User: The target is a CUB domain-containing protein from Euteleostomi, possibly just one domain of it, and the binder is a nanobody.

Target: NKHKACTVPLLLFKCGGILSAPSGNFSSPNFPGLYPYNTHCSWLIVVAEGSSVLLTFHYFELEYHASCAYDYIKIYNGISEDEGNLLGTFCGDISPPQFTSSWNVMSIIFHSDRHVAYRGFTVGYRKAHRGFTASYQGVCRLWYCQPGD

Starting nanobody: QVQLVESGGGSVQAGGSLRLSCAASGSTSNIALMGWFRQAPGKEREGVAALRRSTGTPYYADSVKGRFTVSLDNAKNTVYLQMNSLKPEDTALYYCAALGKGPGSSPYTGGPMYWGQGTQVTVSA

Modelled complex:
């Protein structure tokens, strides 16, 4: 372990970060090659206030486990990583569904353990106006919510 | 309820360094994230670096990774941005930002909740 840990940092890619463009894409480290072992990446998406974040996976292939205990992506509605904000935990080769956040912030975590790696994932996001998402909640239709707010 | 005061901006030659500071005061207990955004003339405001207060997790834009370091002094409620190896492309008005939990049901709210007035950073070729 310690011998492998000493050599792995030369191959470790910086991952995660803050994304603030109105749209963008990000991927697991080393994509389309195999993602590195023992990796933790954290992305924070912050778009314009009054908008939501729409997240769409374009490719997804992580190590499968029934409860995603090995490798996973966790997607949070907002900045808090409390269970109440968790939109889902995903692993395996079935792409996560598309998600829309309630606020202008979404947090995404990728974790890999010490065994078995796959190609990983690519995901895109874009700013979406909350009026379209909030129509599910009922209030914006009565108020004529402005697109892009 | 939260006031943010930036300092440390200025002019520097390419390759130089600057350190920005942002002191937060007021009702700071609701703040989950503190960090820095920037806006160059004719461009949209973009996130530069931020720090999650609960875990100390830093976040960086790709354009600044390896050159900028965000840090937090909890005792002073002050977030810092150490900017090294500055490039002309880093020229912008730098804003301190604090992001808290917004009201969940309001269509007018969301983070970031609080903004400073900005401090100018100018990097000459």
């Amino acid at each position: 372990n310690k011998h492998k840990a000493c050599t792995v940092p030369l191959l470790l890619f910086k991952c995660g970060g803050i994304l603030s463009a109105p749209s963008g894409n990000f991927s697991s480290p080393n994509f389309p090659g195999l993602y590195p072992y023992n990796t933790h990446c954290s992305w924070l998406i912050v778009v314009a206030e009054g908008s939501s974040v729409l997240l769409t996976f374009h490719y997804f292939e992580l190590e499968y486990h029934a409860s995603c205990a090995y490798d996973y992506i966790k997607i949070y509605n907002g900045i808090s990583e409390d269970e109440g904000n968790l939109l889902g935990t995903f692993c395996g080769d079935i792409s996560p569904p598309q998600f829309t956040s309630s606020w202008n912030v979404m947090s995404i975590i990728f974790h890999s353990d010490r065994h078995v790696a796959y190609r990983g994932f690519t995901v895109g996001y874009r700013k979406a106006h909350r009026g379209f998402t909030a129509s599910y909640q009922g209030v914006c239709r009565l108020w004529y919510c402005q697109p892009g707010d | 309820q939260v006031q943010l005061v930036e300092s440390g901006g200025g002019s520097v030659q390419a390759g130089g360094s600057l350190r920005l500071s942002c002191a937060a005061s007021g009702s700071t207990s609701n703040i989950a994230l503190m960090g820095w955004f920037r806006q160059a003339p004719g461009k949209e405001r973009e996130g530069v670096a931020a720090l999650r207060r609960s875990t100390g997790t830093p976040y960086y834009a790709d354009s600044v990774k390896g050159r900028f370091t965000v840090s937090l002094d909890n005792a002073k409620n002050t977030v810092y941005l150490q900017m090294n190896s500055l490039k002309p492309e880093d020229t912008a008005l730098y804003y301190c930002a604090a992001l808290g939990k917004g009201p969940g049901s309001s269509p007018y709210t969301g983070g970031p909740m609080y903004w400073g007035q900005g401090t100018q950073v100018t990097v000459s070729a």

Where does it sit?

Expert: The site takes in target strand residues I18, S42 to L44, V46 and V105, plus loops around G16, I79 and W103. With each chain numbered sequentially, the nanobody's L33, R52 and L99 gather around target I79, while Y59 lies across the strands. All structures and binding changes here are a computational model's predictions, not measurements.

User: Each step modifies the template, the best nanobody so far. What is the expected outcome of P103G with G110L, both in CDR3?

Expert: Probably diminished binding. Both original residues graze target W103. L110 now rests against that ring, while G103 brushes target N85. The added contact doesn't explain the decline, though exchanging proline and glycine for other residues may alter the loop's shape.

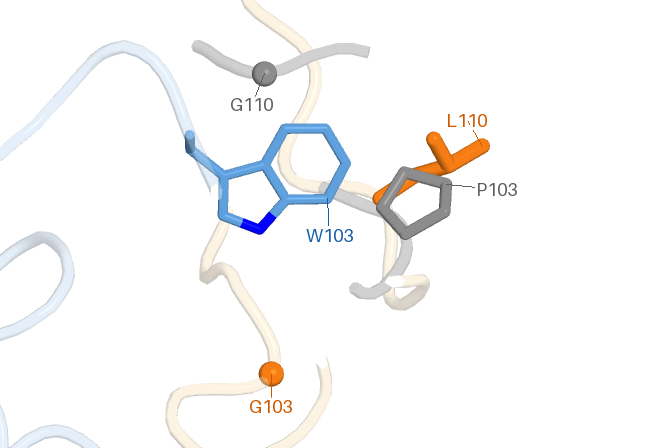
G110L and P103G near target W103, with the old binder laid onto the new pose, old side chains gray, new ones orange and target residues blue. Throughout, dashed lines are the polar contacts of just the one model drawn; the text goes by what most predictions agree on, which may be fewer bonds.

User: Does Y59G in CDR2, with G104K in CDR3, help or hurt?

Expert: It hurts predicted binding badly, leaving no reliable pose. Y59 covers target G17, I18, S42, W43 and L44 and hydrogen-bonds to S42, whereas G104 has no lasting contact. Losing the broad ring is the likelier cause, although the replacements aren't separated.

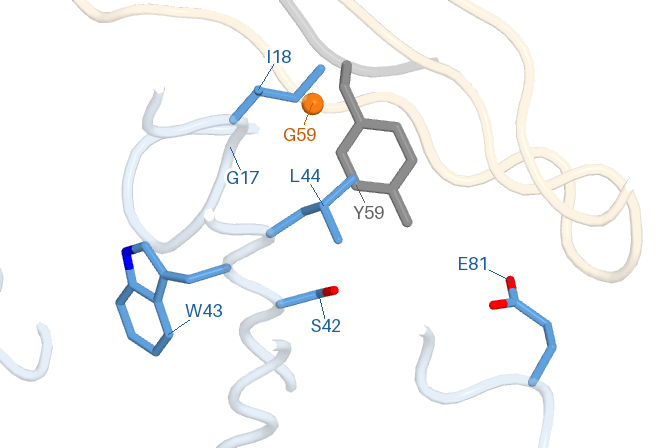
Y59G with target G17, I18 and S42 to L44.

User: Is L33W in CDR1, with Y59W, a gain, a loss or neutral?

Expert: A large predicted loss, again without a dependable pose. L33 normally nestles against target L44 and I79. Tryptophan keeps position 59 aromatic, but two bulkier side chains may not fit the surface.

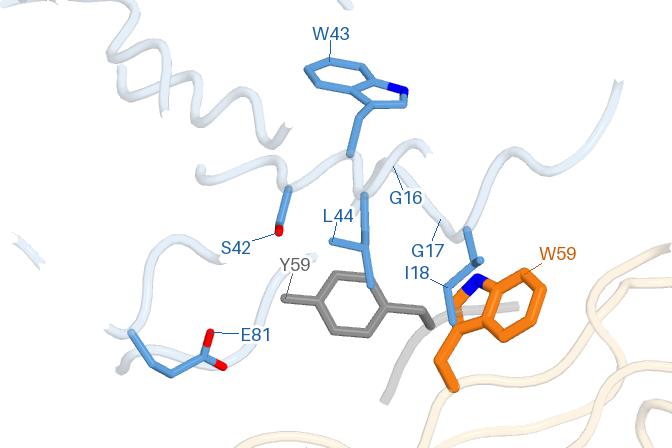
Y59W with target G16 to I18 and S42 to L44.

User: Should Y59R with G104A go into affinity maturation?

Expert: No; the pair is predicted to undermine binding severely, and the model cannot place the nanobody with confidence. A flexible, charged arginine is plausibly a poor stand-in for a ring lying on target I18 and L44.

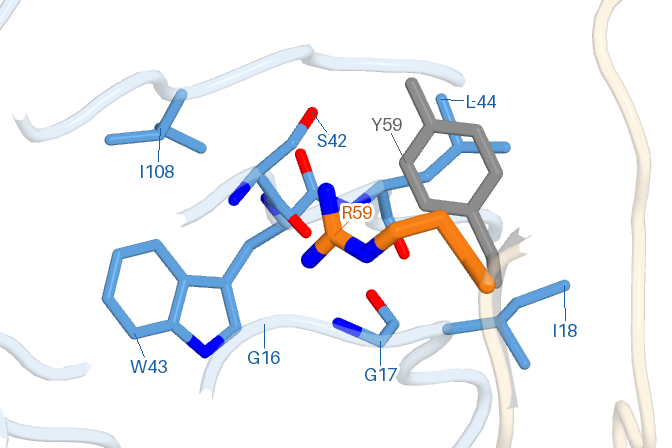
Y59R, laid onto the earlier design's pose, with target G16 to I18 and S42 to L44.

User: What should I expect from A50V with R52W, both in CDR2?

Expert: Probably much weaker binding. R52 forms a salt bridge with target E81 and a hydrogen bond to the I79 backbone; W52 touches both residues but makes neither bond. V50 presses more fully on target I18 than alanine does. The pose shifts and the binder's A32 leaves target I79, suggesting that the added bulk is hard to accommodate.

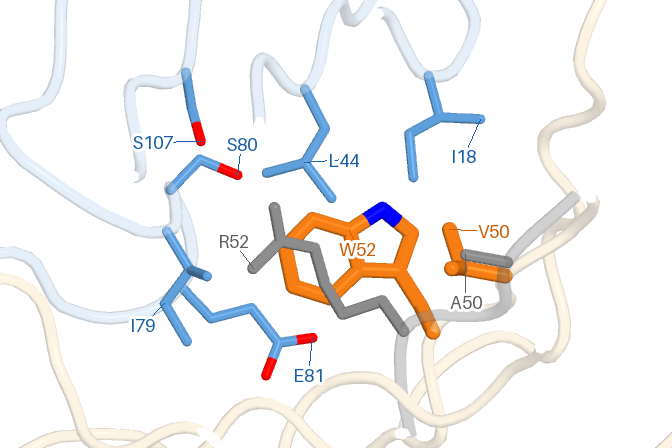
R52W and A50V with target I18, I79 and E81.

User: Does T28V in CDR1, with T109K in CDR3, help or hurt?

Expert: Neither, by prediction. Position 28 makes no steady contact in either form. T109 skims target W103, while K109 lies against target N85 and hydrogen-bonds to it through the backbone. That brings no evident advantage, so the template stays.

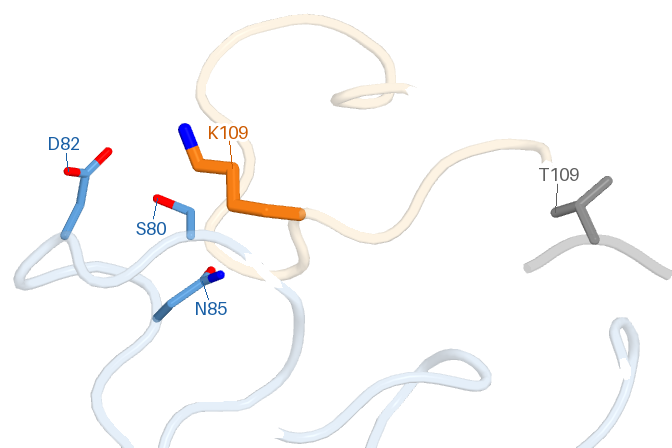
T109K with target S80, D82 and N85, the old binder laid onto the new pose.

User: How would you label A32L in CDR1 with R52I?

Expert: Neutral in the model. I52 still touches target I79 and E81 without arginine's polar bonds, and the binder's T55 reaches E81. Binder positions 32, 33 and 99 all lose touch with target I79. The contacts don't explain the unchanged result, but the salt bridge appears dispensable in this combination.

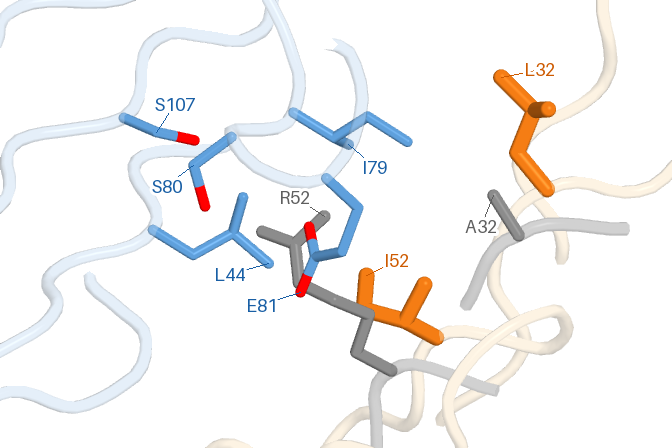
R52I and A32L with target L44, I79 and E81.

User: Is R52H with Y59G worth including?

Expert: No; computed binding falls sharply, with no trustworthy pose. Glycine removes the ring from the target's strands, and histidine is shorter than arginine and mostly uncharged, so two neighboring holds may weaken together.

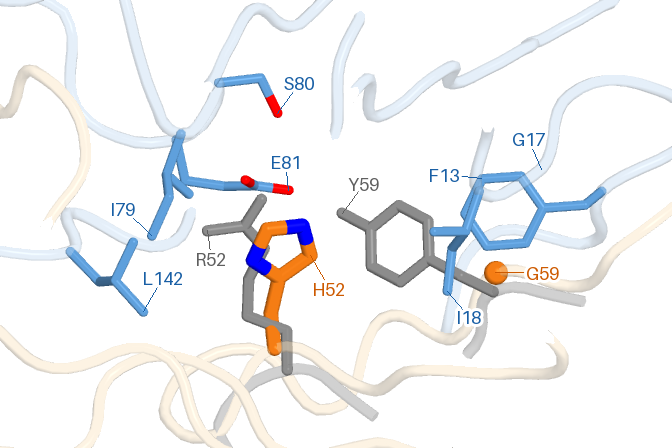
R52H and Y59G with target G17, I18, I79 and E81.

User: What is the likely outcome of Y59S with G104A?

Expert: Probably greatly diminished binding. Of tyrosine's partners, S59 keeps only target I18, and A104 stays out of steady contact. The nanobody shifts, with F37 leaving target V46 and R52 losing its bond to the target I79 backbone. A hydroxyl alone seems unable to replace the ring.

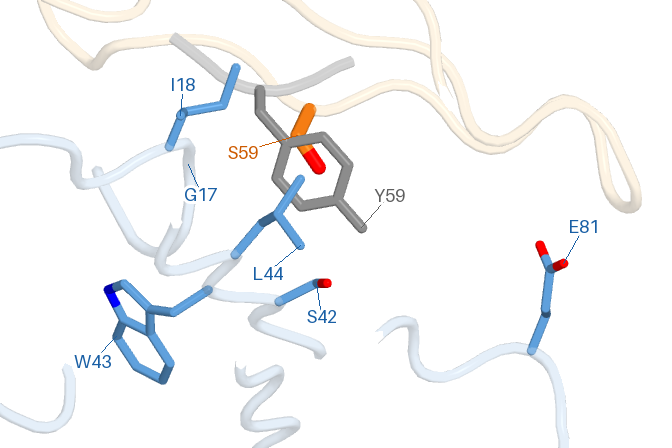
Y59S with target G17, I18 and S42 to L44.

User: Does Y59S help or hurt when paired with G102S in CDR3?

Expert: It is predicted to hurt. S59 retains only target G17, and the pose moves. Position 102, previously free, gains a backbone hydrogen bond to target D82, and framework E44 forms a salt bridge with target K127. These may cushion the loss, but R52 again lets go of the target I79 backbone.

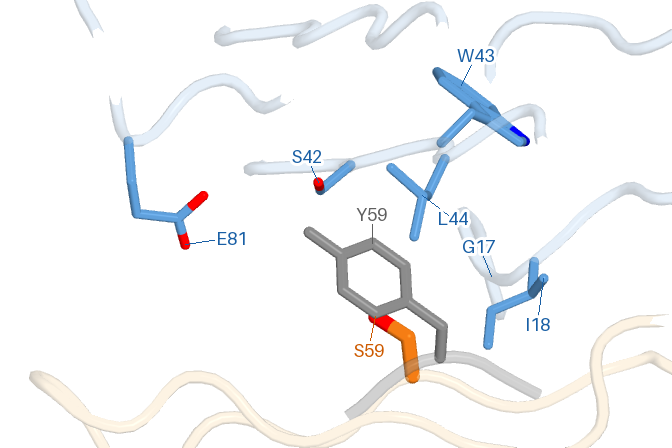
Y59S beside target G17, I18, S42 to L44 and E81.

User: Gain, loss or neutral for M113N in CDR3?

Expert: A predicted loss. Methionine only brushes target E49, whereas asparagine sits against it and forms a hydrogen bond. However, the binder's L99 loses target V105. An exposed hydrogen bond, competing with water, may be poor compensation for that hydrophobic contact.

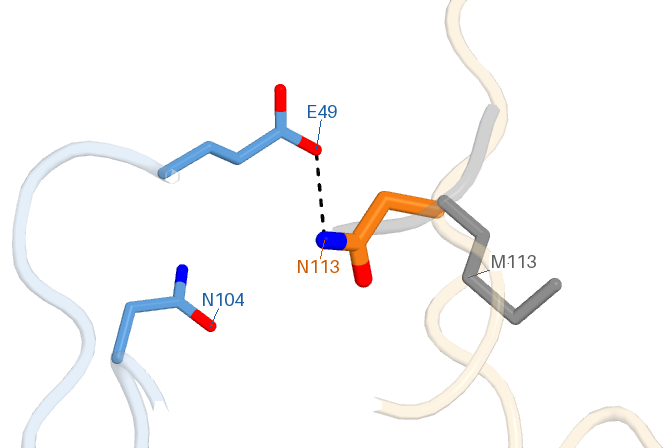
M113N with target E49 and N104.

User: Should P107S, in CDR3, go into the maturation round?

Expert: Yes; it is predicted to boost binding, and the variant becomes the template. Neither proline nor serine here makes steady contact with the target, so the effect is presumably indirect. Releasing proline's backbone constraint may let CDR3 settle better.

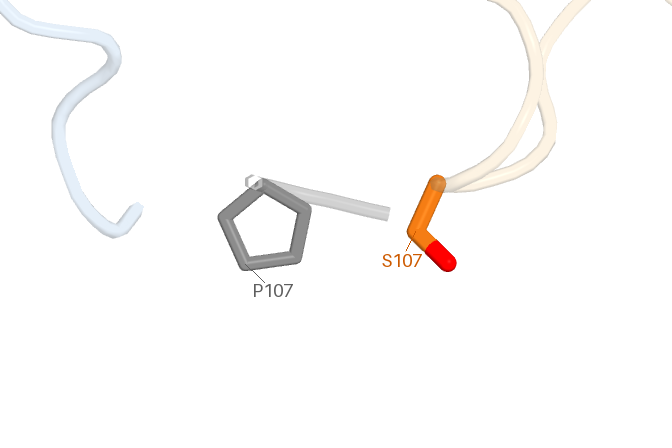
P107S, with the old binder laid onto the new pose and no target residue close enough to draw.

User: On that template, what do you expect from Y59W with G111V in CDR3?

Expert: Probably far weaker binding, with no convincing pose. G111 has no stable target contact, though valine could restrict the loop. Tryptophan at 59 now fares badly with two different partners, suggesting that aromatic character alone cannot reproduce tyrosine's fit.

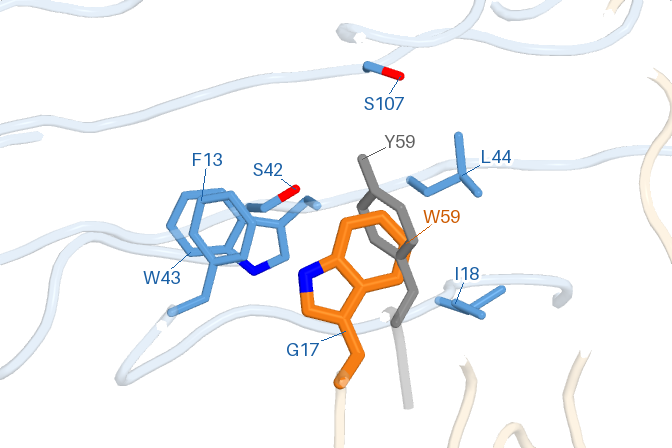
Y59W with target G17, I18 and S42 to L44.

User: Does P58L in CDR2, with L99F in CDR3, help or hurt?

Expert: It helps in the prediction, and both replacements join P107S in the template. F99 keeps leucine's contacts with target I79 and V105 and also reaches V46, while the binder's A32 and R52 stop packing against target I79. Position 58 has no lasting contact before or after. Fuller coverage of the hydrophobic patch is a plausible reason, but P58L could contribute through loop shape.

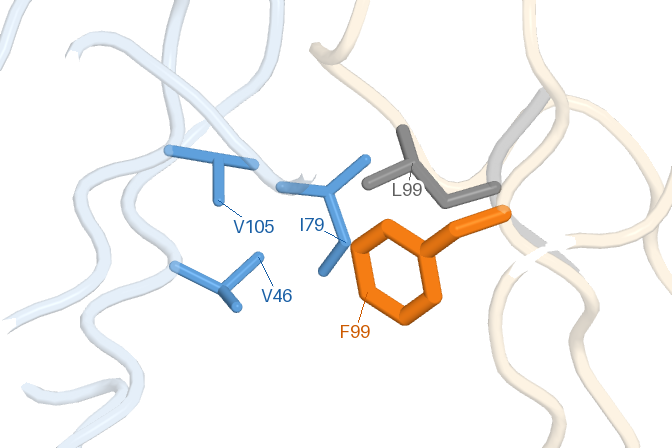
L99F with target V46, I79 and V105.

User: How would you classify Y59L with T109L?

Expert: As a predicted loss. L59 keeps target G17, S42 and L44 but misses I18 and W43. In this template, T109 lies along target G78 to S80 and hydrogen-bonds to the backbones of N77 and I79. L109 gives all that up, merely grazing target G50 and R130 in a shifted pose. Either replacement could be responsible.

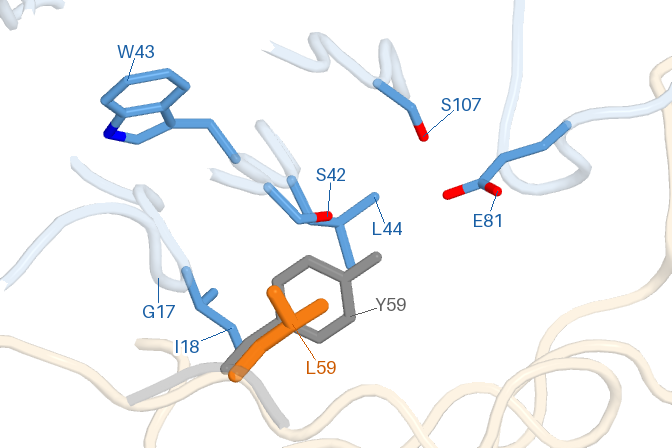
Y59L with target G17, I18 and S42 to L44.

User: Should G110K be taken forward?

Expert: It is optional; predicted binding is about the same, and the template keeps glycine. G110 lightly touches target W103, N104 and V105, while lysine leans on W103 alone. As with the earlier leucine, more contact with that ring brings no evident benefit.

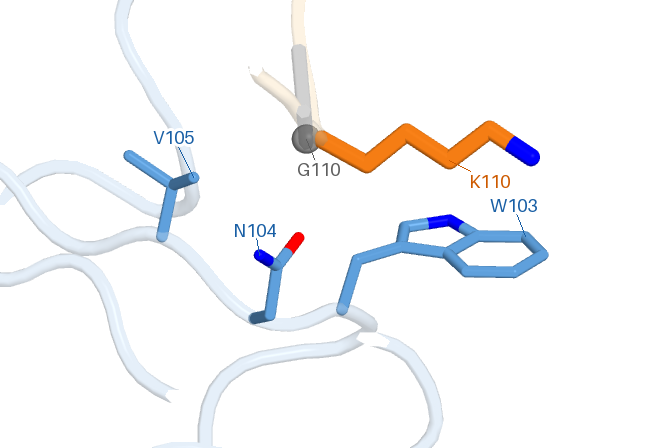
G110K with target W103, N104 and V105.

User: What is the expected outcome of Y59D with P112N in CDR3?

Expert: Probably a steep drop in binding. D59 touches only target G17, and N112 loses proline's faint contacts with target V46 and E49. The pose changes, and R52 trades its hydrogen bond to the target I79 backbone for one to target S42. A short, charged side chain likely suits the patch around target I18 and L44 poorly.

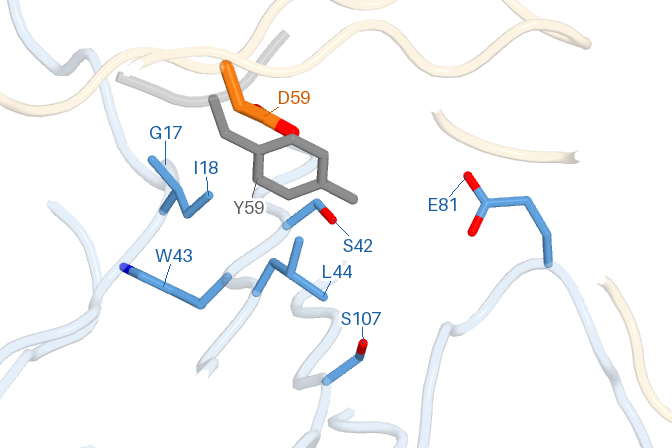
Y59D with target G17, I18 and S42 to L44.

User: Which design is best overall?

Expert: The one carrying P58L, L99F and P107S. It is predicted to bind far better than the starting nanobody, with a confidently modelled interface.

Final nanobody: QVQLVESGGGSVQAGGSLRLSCAASGSTSNIALMGWFRQAPGKEREGVAALRRSTGTLYYADSVKGRFTVSLDNAKNTVYLQMNSLKPEDTALYYCAAFGKGPGSSSYTGGPMYWGQGTQVTVSA

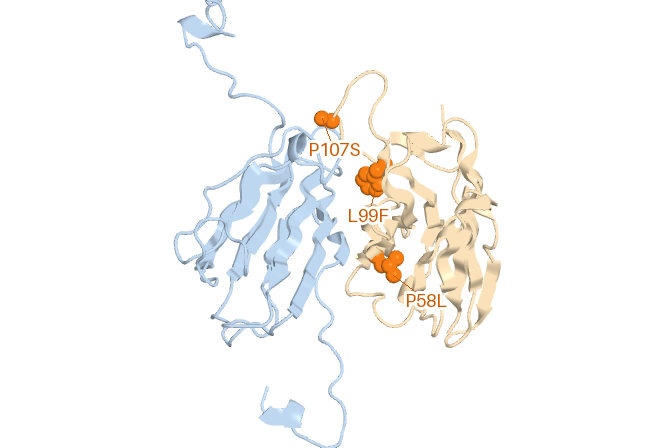
The final complex, with the target pale blue, the binder pale orange and side chains that differ from the start as orange spheres.

User: So what does this target want from a binder?

Expert: The predictions favor tyrosine at binder position 59, spread across target G17, I18 and S42 to L44. Every variant replacing it fares worse, although each also carries a second replacement. Nearby, framework G47, Y60 and K65 make hydrogen bonds to target S20, I18 and G16, respectively.

They also favor hydrophobic side chains over target L44, V46, I79 and V105, supplied by L33, F37 and F99. R52 pairs with target E81, though isoleucine is tolerated there alongside A32L. In CDR3, serine is preferred to proline at 107, and the final loop places Y108 on target W103 and T109 along target N77 to S80, where its small, polar side chain seems well suited.

The predictions argue against replacing Y59, adding bulk at 50 and 52 together, and gaining a peripheral hydrogen bond at the expense of hydrophobic packing.